Tuning a minibinder against a bacterial Nif11 domain-containing protein

The starting design is a 66-residue minibinder that rests two helices against a bacterial Nif11 domain-containing protein. All structures and binding effects described here come from computer prediction, not from laboratory measurement.

Target sequence: MKSPEDFLERVTDRDSFIAFVEALAAERADAAEIERANPQAYMVDGAHNWKNGEIEGFLWAALRYFEPGPYHRPDSEPGWRMFAEFLWCGKIIE

Starting binder sequence: GKSMSEEERRFRKRRLKRRLRKLERKRERIIEALEEAGFDDEQLKELLVRVEKKIMYVEIELRELD

A model of the two together, with the target as the first chain:
């Protein structure tokens, strides 16, 4: 099964964006199962290296996409790729 | 790197304070688990070191914004 990051690399349009979001959501669901089975092991970082397991933390992390840093792409027009990278930051930025 | 606007500074401080509170809650949960385990759990000790290190870096960053 391809990882969400593999899907992210291929986002160019609406359909590939949806496929990425589906993969990301499926990974979050699997991570949640792993965390429930061994909660102490995941008290700092979540399974599958999820940095944010709560919706509000995910959203705050996603906003980091628009701040200067390694994920920032200045002068980008809004588009499916940008939306996908925004969501990816929600997973990976502490 | 150049000068940061006052608005950007306030926004960054709020973000860092939010992250600090989240890390402190994680630290508290780890300490509670260690107290129940009698402070013998090496995995929990390693997690505590990791979270305390993250807290230290956030506190340094906050002080630099003052």

The binder's first helix presents a run of arginines and lysines to a surface that includes the target's N52, W60, R64, E67 and E94. Its second helix lies against the target's Q40, A41 and V44 and forms salt bridges to the target's D45 and E94. Each variant is built on, and compared with, the best design so far, called the template. Mutations are always in the binder, and target residues are marked as such.

Q: Thinking about L47I and K54R for the binder. Worth it?

A: Probably not; binding is predicted to fall. In the template, L47 and K54 both lean on target V44, and K54 pairs with target E94. These swaps preserve chemistry but alter shape, which may matter here. The variant cannot be placed reliably, so its contacts are unknown.

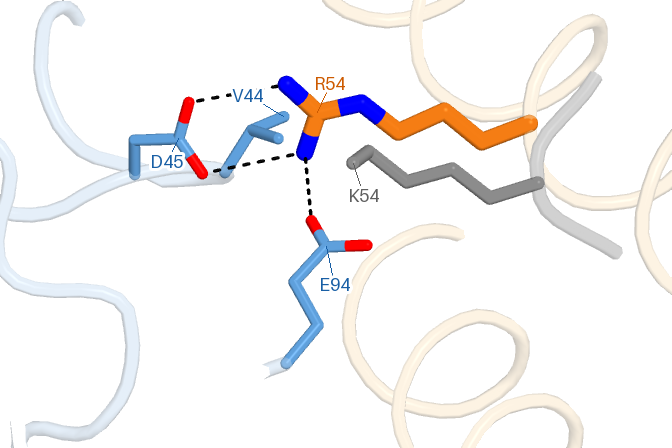
K54R near target V44, D45 and E94, with the old side chain gray, the new one orange and target residues blue. Here and below, any dashes link polar atoms that lie close in one sampled model; a bond that most other predictions lack is treated as absent in the text.

Q: Quick sanity check on R15K with L47V: gain, loss, or wash?

A: A large predicted loss. R15 forms a salt bridge with target E67, while L47 covers target V44. Both replacements are shorter and might not reach as well, but no dependable complex emerges to show this.

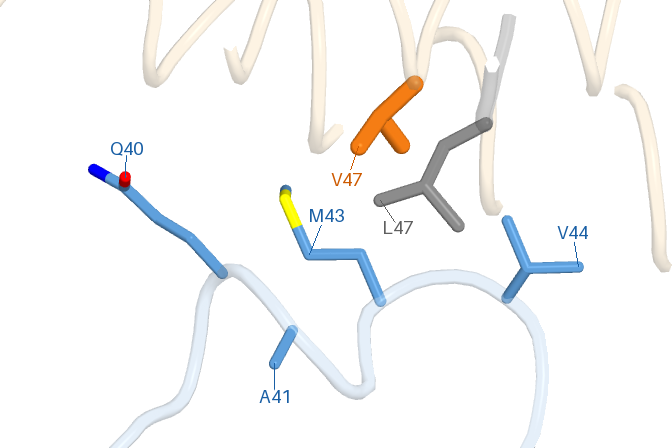
L47V beside target Q40, A41, M43 and V44.

Q: For binding to the target, is the R15E and Q43F variant an upgrade or a downgrade?

A: Neither; the prediction is a sideways move, so the template stays. R15 pairs with target E67 but sits near the positive target R64, and E15 bridges to that arginine instead. F43 keeps the contact with target A41 and adds target Q40. Trading one salt bridge for another may roughly balance out.

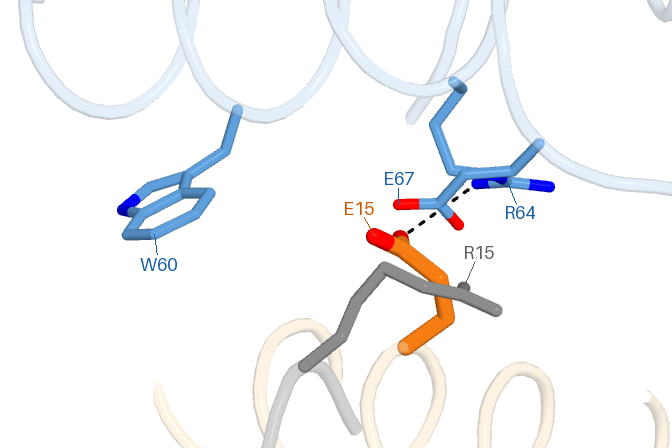
R15E with target W60, R64 and E67.

Q: Would R15Q, R29K and K54L strengthen how the binder grips the target?

A: No, they are predicted to weaken the grip, and the binder's placement becomes uncertain. Neutral residues at 15 and 54 cannot keep the salt bridges to target E67 and E94, a plausible cost. The change to R29, which rests on target M43, cannot be judged separately.

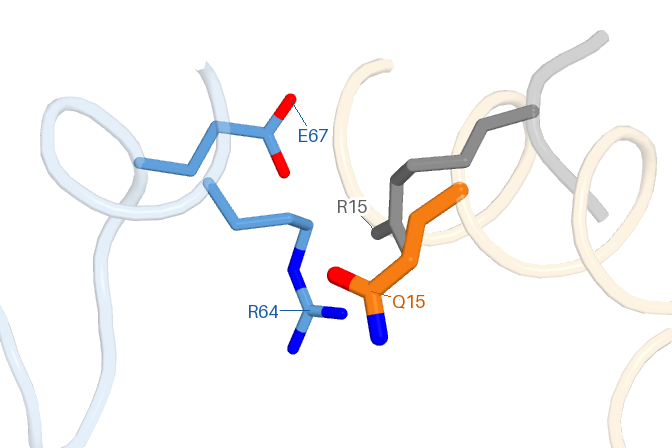
R15Q near target R64 and E67.

Q: Does the R29L variant outperform the template at binding?

A: No, they are predicted to perform alike, and R29L is not kept. R29 lies against target M43, whereas leucine only grazes it. Elsewhere, F11 gains contact with target W60 and R12 bridges to target E67. The arginine at 29 seems dispensable.

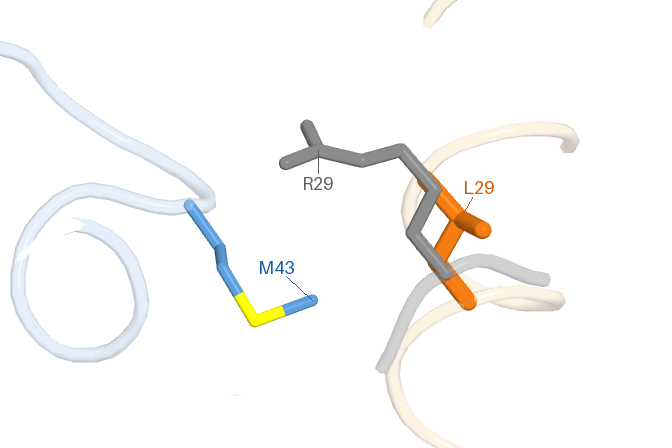
R29L next to target M43.

Q: Are F11N and I30Y worth making?

A: Probably not; predicted binding drops sharply. In the template, F11 contacts target E67 and I30 sits on target M43. A bulky tyrosine might crowd that methionine, but with two mutations and no trustworthy structure, the cause stays open.

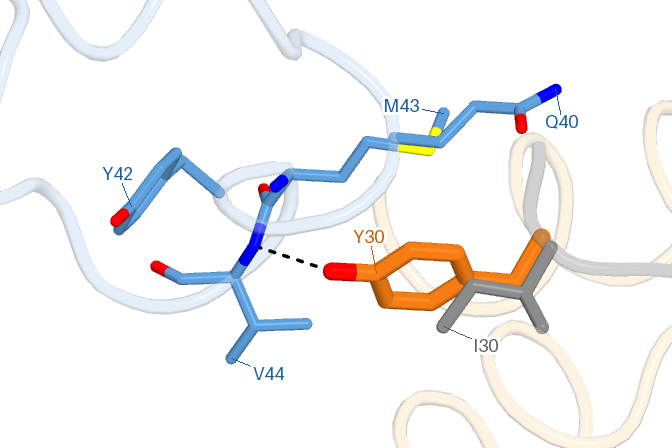
I30Y among target Q40, Y42, M43 and V44.

Q: A quick check on F11D plus K22L: gain, loss, or wash?

A: A predicted loss, with no settled binding arrangement. Leucine cannot make the side-chain hydrogen bond that K22 gives target N52, and aspartate puts a negative charge where F11 meets the acidic target E67. Either could contribute.

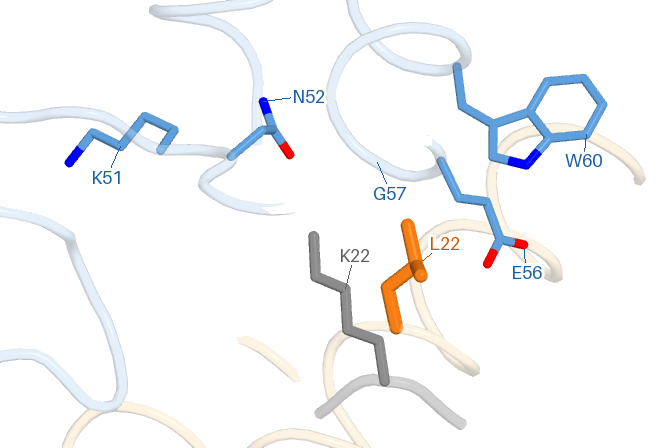
K22L with target K51, N52, E56, G57 and W60.

Q: Is the combination of R15Q, K26N and D41M an upgrade or a downgrade?

A: A computed downgrade. In the template, R15 pairs with target E67, K26 hydrogen-bonds to the backbone of target V44, and the loop residue D41 just brushes target Q40. Asparagine may be too short to replace K26, though the new complex is too uncertain to tell.

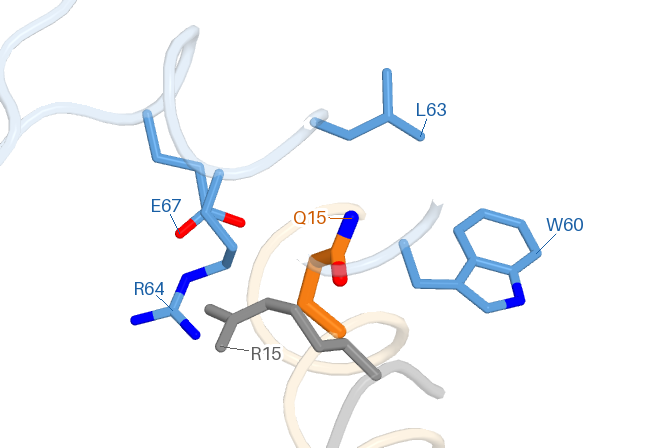
R15Q alongside target W60, L63, R64 and E67.

Q: Would R18L and K54V tighten the binder's hold?

A: No, the modelled hold is much weaker, and no clear fit is found. R18 lies against target W60, and arginine often suits an aromatic ring. K54 touches target V44 and pairs with target E94. Shorter, uncharged side chains probably serve these partners less well.

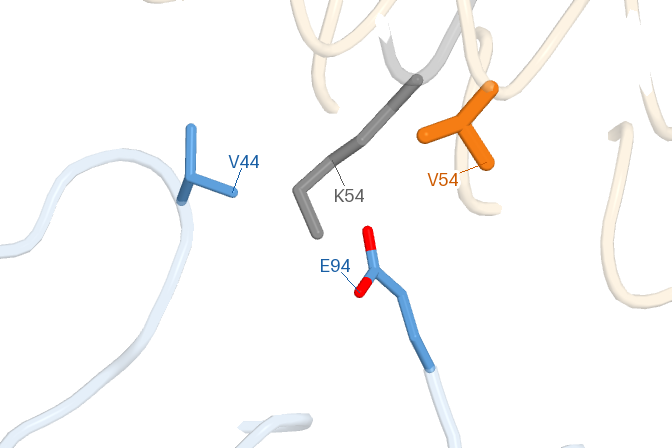
K54V near target V44 and E94.

Q: Does L47N outperform the template?

A: Yes, it is predicted to bind better and becomes the new template. Like leucine, N47 rests on target V44, but it also hydrogen-bonds to the backbone of target Q40. Nearby, Q43 gains contact with that same glutamine. This single mutation earns the credit, probably because its amide adds a polar bond that leucine, isoleucine and valine side chains cannot offer.

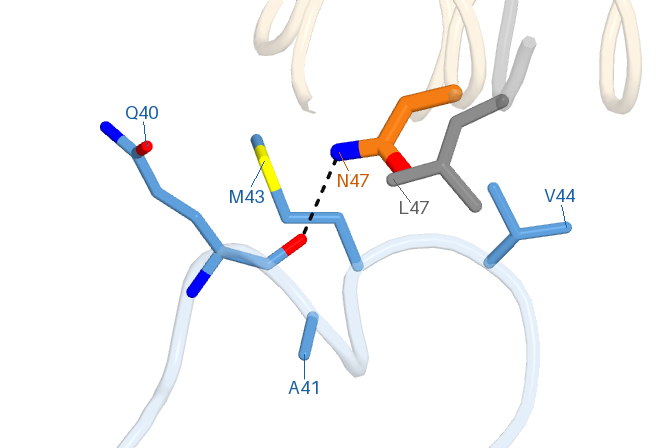
L47N beside target Q40, A41, M43 and V44.

Q: Thinking about adding R50V and K54M. Worth it?

A: Probably not; weaker binding is expected. In this template, R50 bridges to target D45, and K54 to both target D45 and E94. V50 and M54 still touch target V44, but those salt bridges vanish, suggesting that nonpolar contact alone is a poor substitute here.

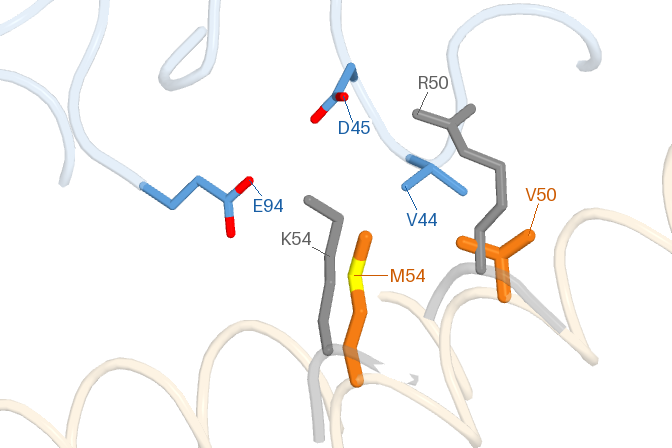
R50V and K54M with target V44, D45 and E94.

Q: What about R29V: gain, loss, or wash?

A: A predicted wash, leaving the template unchanged. R29 now only skims target M43, and valine does likewise. As with leucine, the position appears to matter little.

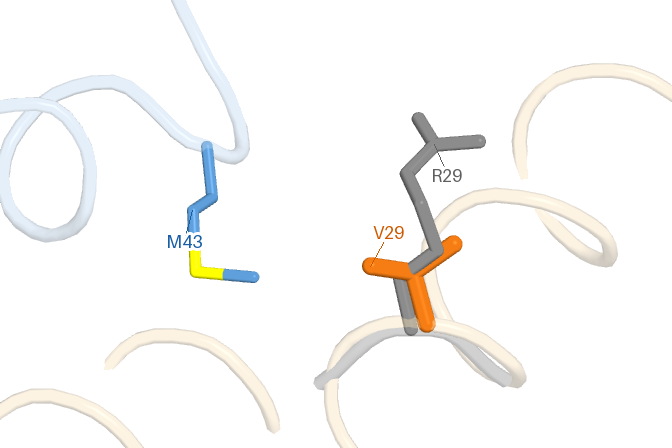
R29V next to target M43.

Q: For binding, is F11S with R15H an upgrade or a downgrade?

A: A predicted upgrade, and both join N47 in the template. F11 has no consistent contact at this stage, whereas S11 hydrogen-bonds to target R64 and E67. H15 gives up the bridge to target E67, but settles against target R64 and hydrogen-bonds to the backbone of target E94. Neutral polar groups may suit this patch of mixed charges, although neither mutation is tested alone. R12 now lies near the like-charged target R64.

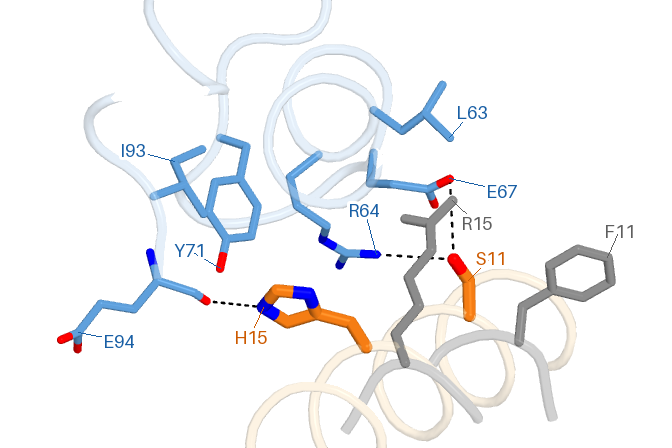
F11S and R15H among target L63, R64, E67, Y71, I93 and E94.

Q: Would R12T, R29A and V58T strengthen the grip?

A: Yes, stronger binding is predicted, and all three are carried forward. T12 removes a positive charge beside target R64 and only brushes it. A29 skims target M43 as arginine does, and position 58 has no stable contact before or after. Elsewhere, E7 and E8 meet target P68 and G69, while R19 trades its salt bridge with target E94 for a hydrogen bond to that residue's backbone. Reduced repulsion is a plausible reason, but R12T is not isolated.

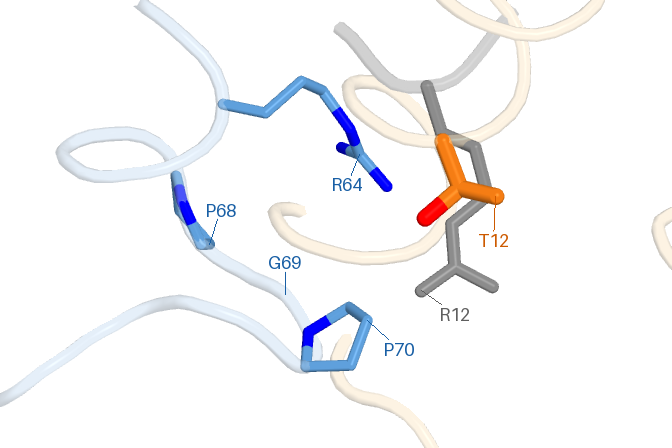
R12T near target R64, P68, G69 and P70.

Q: Does a variant with R18E, K26E and K54I outperform the template?

A: No, it is predicted to underperform badly, with no credible docked arrangement. It replaces R18 against target W60, K26 at the backbone of target V44, and K54 between target D45 and E94. Reversing two positive charges and removing a third probably undermines several contacts together.

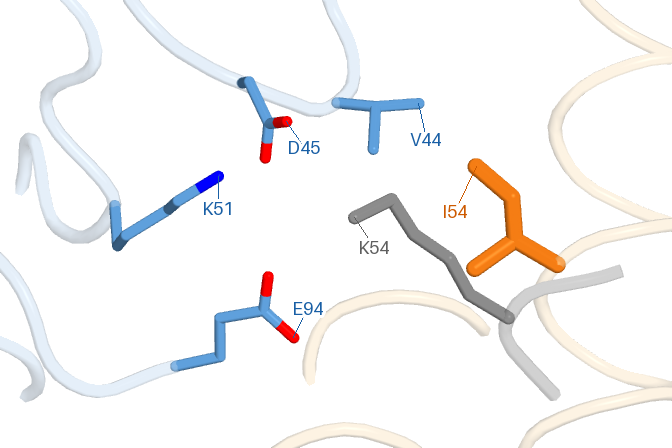
K54I with target V44, D45, K51 and E94.

Q: Are I30P and N47Y worth a place in the binder?

A: Probably not; a steep fall in binding is predicted. P30 loses the contact with target M43, and proline tends to disrupt helices. Y47 touches that methionine but loses N47's hold on target Q40 and V44. F39 gains contact with target P39, yet S11, K26 and Q43 lose links to target R64, V44 and A41, respectively, suggesting a wider shift.

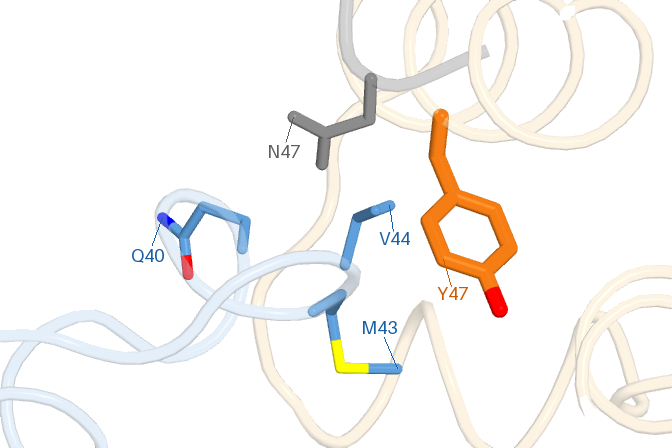
N47Y beside target Q40, M43 and V44.

The best design overall carries F11S, R12T, R15H, R29A, L47N and V58T. It is predicted to bind far better than the start, and its interface is modelled with confidence.

Final binder sequence: GKSMSEEERRSTKRHLKRRLRKLERKREAIIEALEEAGFDDEQLKENLVRVEKKIMYTEIELRELD

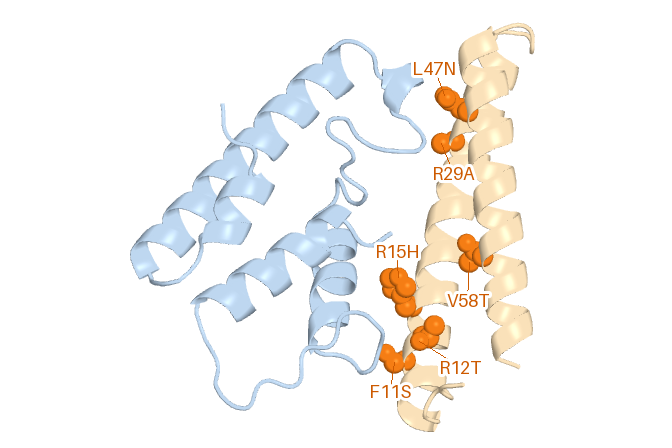
The whole final complex, with the target pale blue, the binder pale orange and side chains that differ from the start as orange spheres.

On the binder's first helix, the predictions favor polar S11 and H15 facing the target's charged R64, E67 and E94, and possibly a neutral residue at 12. They retain long, positive side chains further along: R18 against target W60, R19 at target E94, K22 at target K51 and N52, and K26 at the backbone of target V44. Nonpolar I30 covers target M43, while position 29 tolerates several substitutes.

On the second helix, Q43 and L44 cover the region around target Q40. The clearest predicted preference is asparagine at 47, which bonds to the target's backbone while touching target V44. Positive R50 and K54 serve target D45 and E94, and every variant replacing K54 fares worse, even with arginine. Though the evidence comes from combined mutations, the predictions favor avoiding nonpolar residues at 50 and 54, acids at 18 and 26, proline or tyrosine at 30, and isoleucine, valine or tyrosine at 47.